# An antibody Fv against a RelE/ParE family toxin

Target, a type II toxin-antitoxin system RelE/ParE family toxin from a Hyphomicrobiales bacterium: MKVVLHPGVRSDLESILEWLASERPAAIEPLLRHIDEAIARLSAWPGVAPPVEFGSDIRVVALTRHPYRIFYRVARDAIQILHIRHTSRAPWEGGR

Starting Fv: VH: QVQLQESGPGLVKPSETLSLTCTVSGGFSDSDAIAYGWIRQPPGKGLEWIGSILPDGITKYNPSLKSRVTISVDTSKNQFSLKMNSMTAADTAVYYCARENPPINYILKEPEDDDRYYWGQGTLVTVSS VL: QSALTQPPSVSGAPGQRVAISCTGSSANIGVGNYVHWYQQLPRTAPKLLIYGDTNRPSGVPDRFSGSQSGTSASLVITGLQPEDEADYFCQSKDNEEGLQVFGTGTKVTVL

Predicted complex (target, then binder):
């Protein structure tokens, strides 16, 4: 299934990479690769992750080896990646 | 370099169970995006997907075959297998194991290397008395 | 499960352009699932020719191109050559559970 990255994803990645460049620069490339693998898995099997809450159209998947989650929506003809956030951050609020 | 090779019997009696093994030289990918599967092709006919095993161990099966198919993996041997119960003459086909198509990268620029050769050579299975 | 529909055969002279249609539905190609194409030479295993609608793996000539629109996809071969005589299959997924579906196959004959 085709994937569309929302503008918020670029902003999220820039913030994550800036923090990692300061704190854990060796984690940058593995994280980017594992994000791509997670997105590719969602493209292949869109419905495998649960919704963030009952009745929500927003779904969440956690990366296996990193403290990050990918928030996405299955639209009519694409998967929309909405945000990539650290697992200690507050839960997703609203549909933006 | 990853190479896939099917092994198992070429002849199966009607009503018996087919058992095939695929050996993945170089080992399984550790990527969450890579799955492995079985496809068959009756002589002179098209390709039919049998089923796949996903990176987390979940299996998916063609609904028309699901009641008689089991796919499993043995990571210690770099192998995954197909069992298909209740074989009939209609199941005579070349059976292929395969690594699924390359993922599309959305964050990283470069796609993966040449994966045209991710199918095994195939093994003919004949169902006959 | 329904197959993707392809013409049984197409033909062309060397140097010509041929196109192979792959017709799906709103349940597979039409929900935005990618289309992949395989070339199968006689008595050989299928080889990936196009993936993700339009991408060529290393070693595939640029005379092969893929496209997708609506519920259908197309493989185009320009500058047809004798070695292009093969069977060609499209493949996609059903959106519900990622169930793979192959096309019915097209034999390309070079005249």
């Amino acid at each position: 299934m085709k994937v569309v990255l929302h503008p918020g994803v670029r902003s999220d990645l820039e913030s994550i990479l800036e923090w990692l460049a300061s704190e854990r620069p060796a984690a940058i490339e593995p994280l980017l690769r594992h994000i791509d693998e997670a997105i590719a898995r969602l493209s292949a099997w869109p419905g495998v992750a649960p919704p963030v809450e009952f009745g929500s159209d927003i779904r969440v998947v956690a990366l296996t080896r990193h403290p990050y989650r990918i928030f996405y929506r299955v639209a009519r003809d694409a998967i929309q990646i909405l945000h990539i956030r650290h697992t200690s951050r507050a839960p997703w609020e609203g549909g933006r | 370099q990853v190479q896939l090779q099917e092994s198992g019997p070429g002849l199966v009696k009607p009503s018996e169970t087919l058992s095939l093994t695929c050996t993945v030289s170089g080992g399984f990918s550790d990527s969450d995006a890579i799955a492995y599967g079985w496809i068959r092709q009756p002589p002179g006919k098209g390709l039919e997907w049998i089923g796949s095993i996903l990176p987390d161990g979940i299996t998916k099966y063609n609904p028309s075959l699901k009641s008689r198919v089991t796919i499993s993996v043995d990571t210690s041997k770099n192998q995954f297998s197909l069992k298909m119960n209740s074989m009939t003459a209609a199941d005579t086909a070349v059976y292929y194991c395969a690594r699924e198509n390359p993922p599309i990268n959305y964050i990283l620029k470069e796609p993966e290397d040449d994966d045209r050769y991710y199918w095994g050579q195939g093994t003919l299975v004949t169902v006959s008395s | 499960q329904s197959a993707l529909t392809q013409p049984p055969s197409v033909s062309g002279a060397p140097g010509q352009r041929v196109a192979i249609s792959c017709t799906g539905s709103s349940a597979n190609i039409g929900v935005g699932n990618y289309v992949h194409w395989y070339q199968q030479l006689p008595r050989t295993a299928p080889k990936l020719l196009i993936y993700g609608d339009t991408n060529r793996p290393s070693g595939v000539p640029d005379r092969f191109s893929g496209s997708q629109s609506g519920t259908s996809a197309s493989l185009v071969i320009t500058g047809l050559q004798p070695e292009d005589e093969a069977d060609y299959f499209c493949q996609s997924k059903d959106n519900e559970e990622g169930l793979q579906v192959f096309g019915t196959g097209t034999k390309v004959t070079v005249l």

Binder residues are marked HC (heavy chain) or LC (light chain), and unmarked residues are the target's. Numbering is sequential along each chain.

The site ran along a target helix, from Leu32 to Ala44, into the loop carrying Trp45, and took in the N-terminus. HC residues 106 to 108 lay against the helix, their backbone hydrogen bonding to Asp36. HC Asp56 formed a salt bridge with Arg41, and LC Asp53 with Lys2.

All structures, and all gains, losses and ties in binding, were computed rather than measured.

## 1. HC D32L

Our model estimated that HC D32L left binding about unchanged. In CDR-H1, HC Asp32 had only grazed Glu37, Arg41 and Thr64. The leucine made a backbone hydrogen bond to Arg41, and HC Tyr106 picked up Ala40, but neither brought a clear benefit. The starting design remained the current lead.

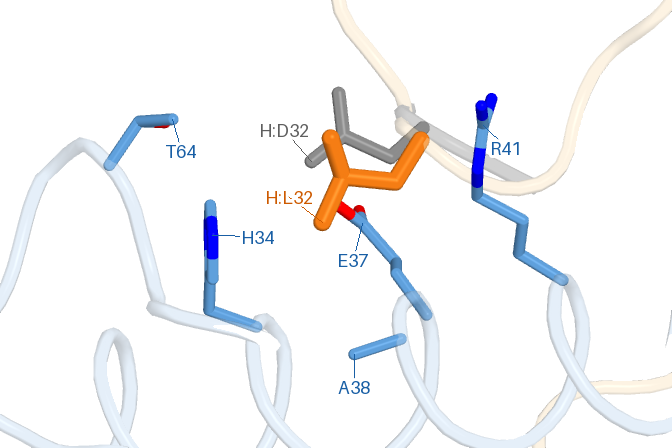
HC D32L near target Glu37, Arg41 and Thr64, with the old side chain gray, the new one orange and target residues blue. Each close-up shows one of several predicted models, with close polar atoms joined by dashes; the discussion ignores those that don't recur across predictions.

## 2. HC E100I and HC Y106M

With HC E100I and HC Y106M, both in CDR-H3, predicted binding suffered badly. HC Glu100 had only skimmed Trp45, while HC Tyr106 had packed against Val3 and Ile39. The variant could not be placed reliably on the target and was dropped. Losing the ring from that hydrophobic patch may have mattered, though neither change was tested alone.

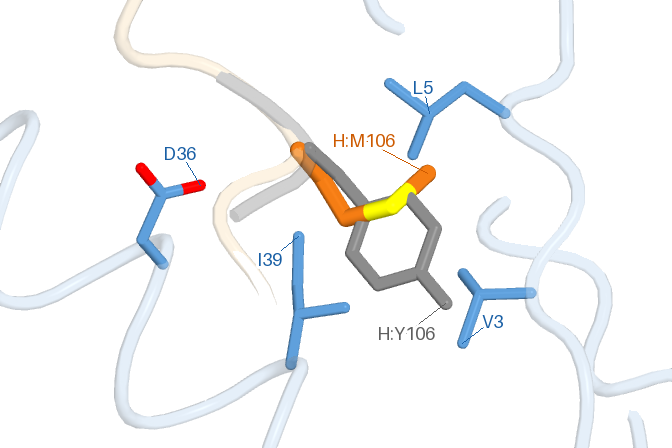
HC Y106M near target Val3, Leu5, Asp36 and Ile39.

## 3. HC L54I and LC Y34R

Introduced into the current lead, HC L54I and LC Y34R produced a large predicted loss in binding. HC Leu54 in CDR-H2 had rested on Trp45, and LC Tyr34 in CDR-L1 on Met1 and Lys2. No trustworthy complex emerged, and the pair was discarded. Arginine beside Lys2 could have been repelled, or isoleucine's branching could have fitted poorly.

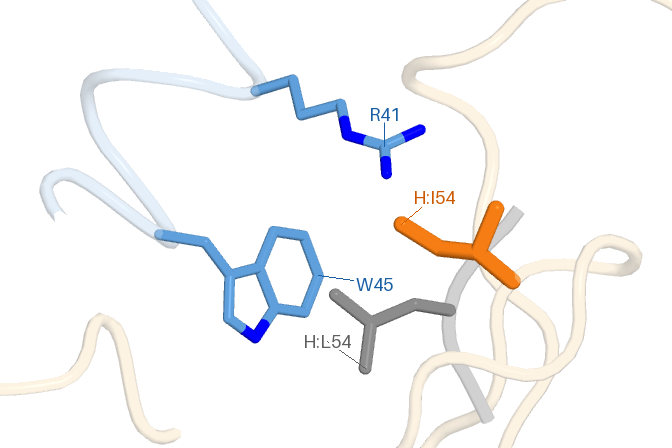
HC L54I beside target Arg41 and Trp45.

## 4. HC I107F and LC G30S

In predicted binding, HC I107F and LC G30S made the binder inferior to the current lead. HC Ile107 had sat among Leu13, Leu32, Ile35 and Ile39. Phenylalanine reached Leu5 and Val9 but left Leu32, so the ring may have suited this pocket less well. In CDR-L1, the serine merely traded a faint contact with Asp77 for one with Lys2. Neither change was kept.

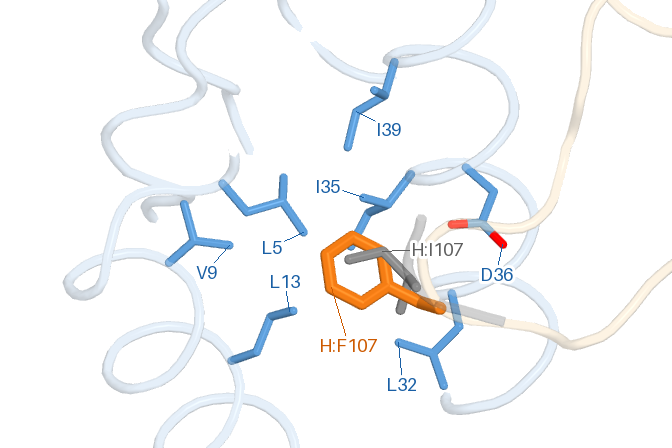
HC I107F among target Leu5, Val9, Leu13, Leu32, Ile35 and Ile39.

## 5. LC Y34W and LC G98N

Here LC Y34W and LC G98N kept predicted binding roughly steady. LC Trp34 preserved the tyrosine's packing on Met1 and Lys2 and added a hydrogen bond to Ser43. In CDR-L3, LC Asn98, like the glycine, only brushed the loop around Trp45. An alternative aromatic seemed tolerated at LC 34, but the current lead stood.

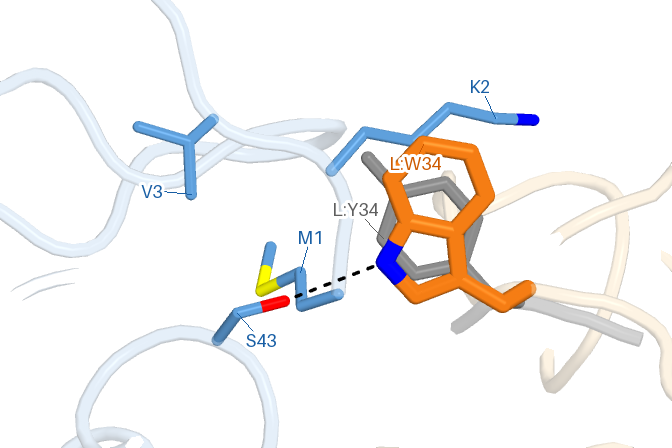
LC Y34W near target Met1, Lys2 and Ser43.

## 6. HC E100W and LC G98W

With HC E100W and LC G98W in place, the target was expected to be held far more weakly. Both original residues had sat at the fringe of Trp45, and the variant gave no dependable binding mode. Large indole rings may have crowded that region. The pair was set aside.

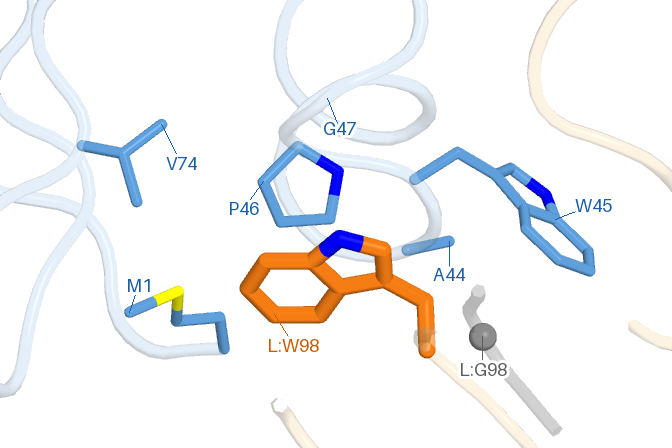
LC G98W near target Ala44, Trp45, Pro46 and Gly47.

## 7. LC G98E and LC Q100R

Our model estimated that LC G98E and LC Q100R boosted binding. Neither CDR-L3 position had engaged the target firmly before. Now both packed on Trp45, with LC Glu98 hydrogen bonding to the backbone of Gly47 and LC Arg100 to that of Ala44. Long, flexible side chains plausibly suited this loop by laying their stems on the ring while their polar tips reached the backbone. Both changes entered the current lead.

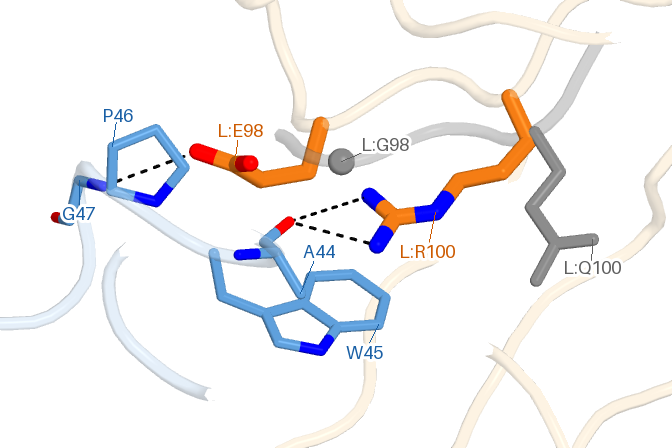
LC G98E and LC Q100R around target Ala44, Trp45, Pro46 and Gly47.

## 8. HC L54F and HC N101R

With HC L54F and HC N101R, predicted binding fell sharply. HC Phe54 added Arg41 to the leucine's contact with Trp45, while HC 101 in CDR-H3 had no lasting target contact before or after. HC Ser31 lost Glu37 and HC Ala35 lost Trp45. These modest shifts did not explain so large a drop, and the pair was rejected.

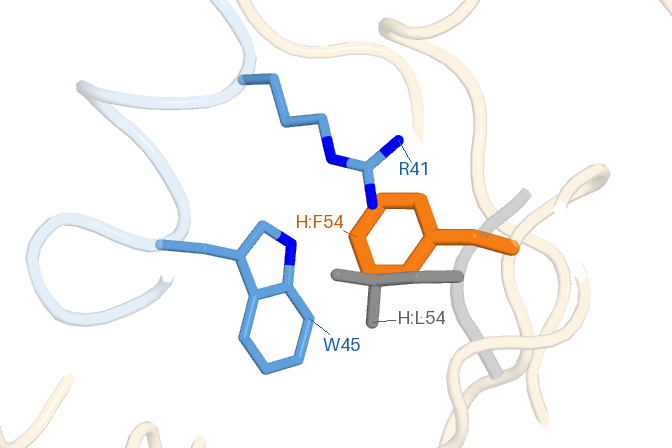
HC L54F beside target Arg41 and Trp45.

## 9. LC G32Y

Placed in the current lead, LC G32Y produced a predicted loss in binding. The tyrosine kept the glycine's backbone hydrogen bond with Lys2 and added packing on Arg76 and Asp77. LC Lys93 gained Met1, but LC Asn33 lost it, and HC Ala35 left Trp45. Fitting a ring into CDR-L1 may have nudged the Fv out of position, so glycine stayed.

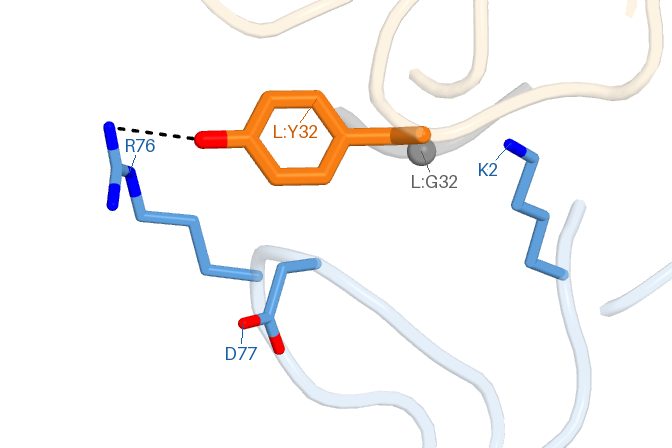
LC G32Y near target Lys2, Arg76 and Asp77.

## 10. LC K93R

In modelled binding, LC K93R made the binder superior to the current lead. The CDR-L3 lysine had hovered near Met1, Ser43, Ala44 and Pro46, whereas arginine packed on Pro46. HC Leu54 and HC Ile58 also reached Val48, though LC Asn33 lost Met1. With the charge unchanged, the flat guanidinium group probably offered the loop a better surface. The change was carried forward.

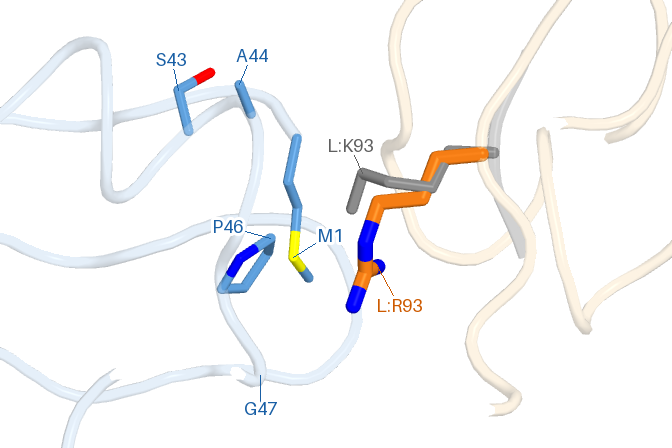
LC K93R near target Met1, Ser43, Ala44 and Pro46.

## 11. LC E98W

Here LC E98W lowered predicted binding severely. It removed the glutamate that had packed on Trp45 and bonded to the backbone of Gly47, and no credible complex was found. This echoed step 6, now with the tryptophan isolated, and suggested that LC 98 lacked room for it. Glutamate was retained.

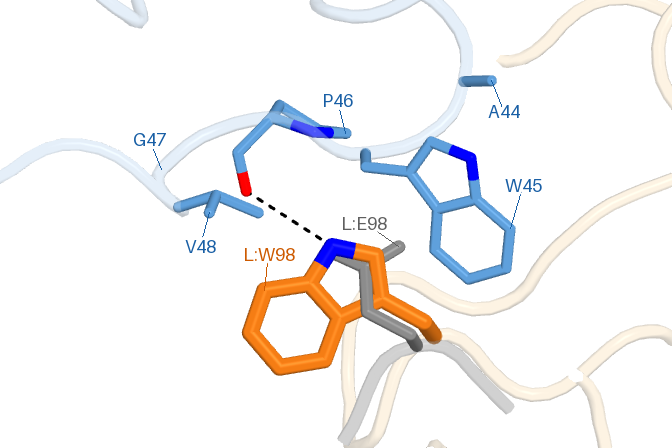
LC E98W near target Trp45, Pro46, Gly47 and Val48.

## 12. HC D32L and HC I104A

With HC D32L and HC I104A adopted, the target was predicted to be held more tightly. HC Leu32 gave up the hydrogen bond that the aspartate by then made to Thor64, packing on Glu37 and Ala38 and bonding to Glu37 through its backbone. In CDR-H3, HC Ile104 had scarcely reached Ala40, but alanine settled against Asp36 and Glu37.

HC Pro102 and HC Tyr106 gained Ala40, while HC Glu100 lost a hydrogen bond to Trp45 and HC Asn105 left Asp36. The smaller side chain may have let CDR-H3 sit closer to the helix. Both changes joined the current lead.

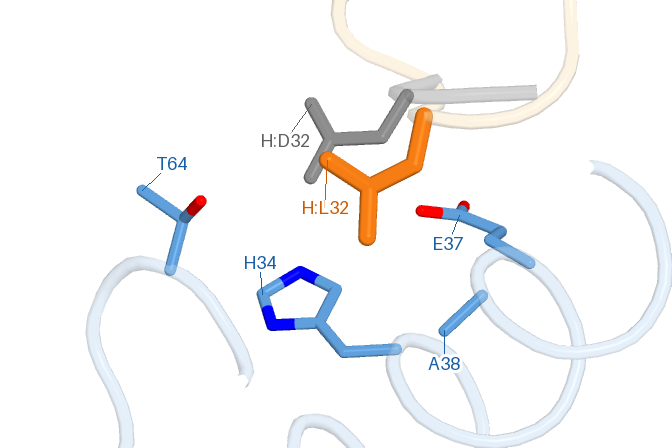
HC D32L near target His34, Glu37, Ala38 and Thr64.

## 13. HC K60F and HC I107L

Our model estimated that HC K60F and HC I107L strengthened binding. In CDR-H2, the lysine had packed on Trp45, and phenylalanine covered Val48 as well, a reasonable match for a hydrophobic patch. HC Leu107 kept the isoleucine's contacts with Leu13, Leu32 and Asp36 and regained Ile35, which had slipped away since the start. Either change could have been responsible, and both were kept.

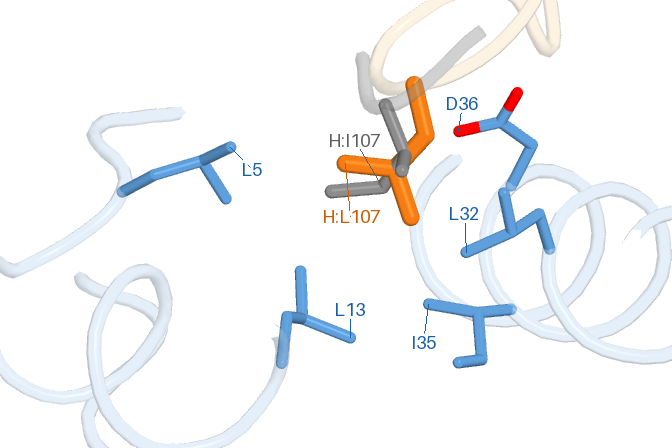
HC I107L among target Leu13, Leu32, Ile35 and Asp36.

## 14. HC S52T and HC A104V

With HC S52T and HC A104V, predicted binding suffered. Each new residue kept its predecessor's partners: Trp45 for HC Thr52 in CDR-H2, and Asp36 and Glu37 for HC Val104. However, HC Ala35 lost Trp45 and HC Pro102 lost Ala40. Added branching at close quarters may have pushed these neighbors away. Neither change was taken up.

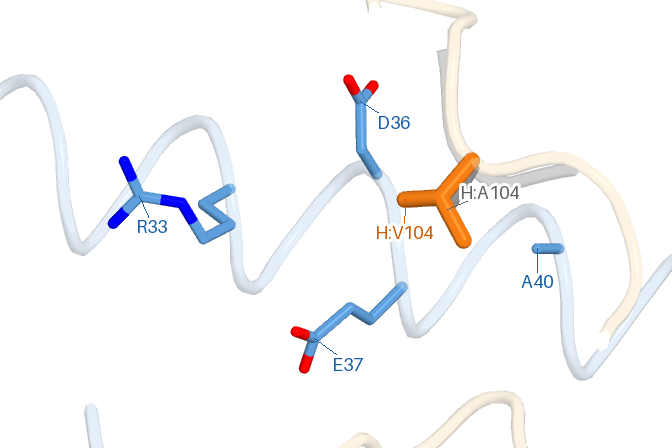
HC A104V near target Arg33, Asp36, Glu37 and Ala40.

## 15. HC A104I

Introduced alone into the current lead, HC A104I produced a loss in computed binding. The restored isoleucine touched Ala40 as well as Asp36 and Glu37, so missing contacts were not the explanation. This reversal supported a contribution from alanine in step 12 and, with step 14, suggested that bulk fitted poorly against the acidic stretch of helix. Alanine stayed.

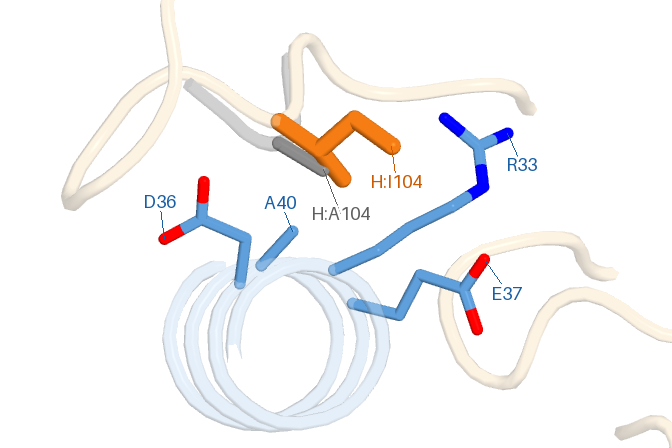
HC A104I near target Asp36, Glu37 and Ala40.

## 16. HC L54Y and LC R93Y

In predicted binding, HC L54Y and LC R93Y left the binder on par with the current lead. HC Tyr54 kept the leucine's packing on Arg41 and Trp45 and hydrogen bonded to Trp45. LC Tyr93 touched both Pro46 and Trp45. HC Ser31 gained a hydrogen bond to Glu37, but HC Leu32 lost His34 and Ala38, and HC Ala35 lost Trp45. Gains and losses apparently balanced, and the pair was not adopted.

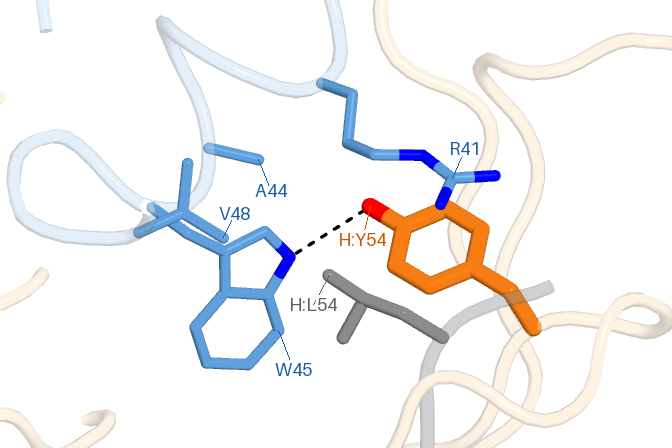
HC L54Y near target Arg41, Ala44, Trp45 and Val48.

## 17. HC L32F and LC R93H

Here HC L32F and LC R93H kept modelled binding about level. HC Phe32 extended the leucine's reach to Arg41, Val61 and Thor64. LC His93 packed on Trp45 instead of Pro46, and LC Glu98 lost its packing on Trp45. The broader CDR-H1 contact may have been offset in CDR-L3, and the current lead was unchanged.

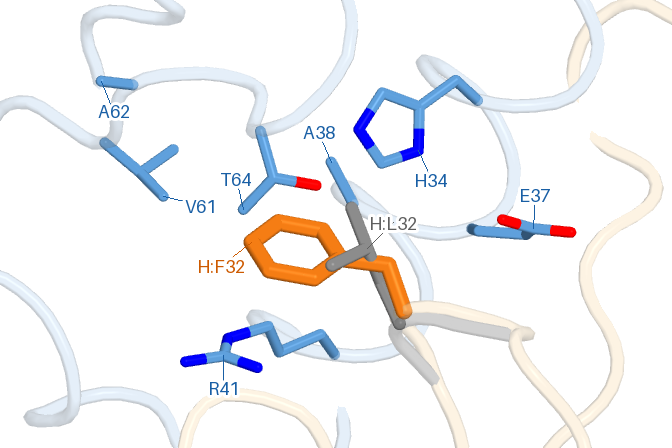
HC L32F among target His34, Glu37, Ala38, Arg41, Val61 and Thr64.

## The final design and what the target favored

The best design came from step 13 and carried HC D32L, K60F, I104A and I107L with LC K93R, G98E and Q100R. It was predicted to bind far better than the starting Fv, with a confidently modelled interface.

Final Fv: VH: QVQLQESGPGLVKPSETLSLTCTVSGGFSDSLAIAYGWIRQPPGKGLEWIGSILPDGITFYNPSLKSRVTISVDTSKNQFSLKMNSMTAADTAVYYCARENPPANYLLKEPEDDDRYYWGQGTLVTVSS VL: QSALTQPPSVSGAPGQRVAISCTGSSANIGVGNYVHWYQQLPRTAPKLLIYGDTNRPSGVPDRFSGSQSGTSASLVITGLQPEDEADYFCQSRDNEEELRVFGTGTKVTVL

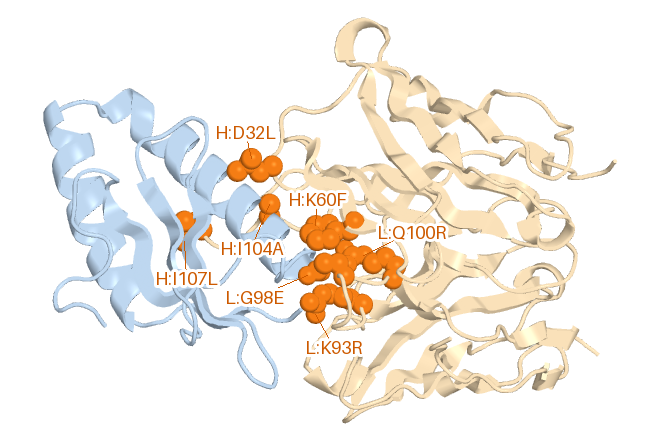
The final complex, with the target pale blue, the binder pale orange and the side chains that differ from the start as orange spheres.

Along the helix, the predictions favored a close-fitting CDR-H3: small alanine at HC 104, tyrosine at HC 106 over Val3 and Ile39, and an aliphatic residue at HC 107, with the backbone bonded to Asp36. A hydrophobic residue at HC 32 was compatible with this arrangement, though leucine alone had brought no gain.

Around Trp45, they favored hydrophobic cover from HC Leu54 and HC Phe60, with long polar side chains at LC 98 and LC 100 reaching the target backbone. Arginine beat lysine at LC 93, where rings also appeared tolerable. At the N-terminus, they favored LC Gly32 and an aromatic at LC 34. The salt bridges from HC Asp56 to Arg41 and LC Asp53 to Lys2 were present at both start and finish but were never tested.

The clearest things to avoid were tryptophan at LC 98, tyrosine at LC 32 and branched bulk at HC 104. Extra contacts from a larger side chain often brought no predicted benefit, particularly when neighboring residues lost their own.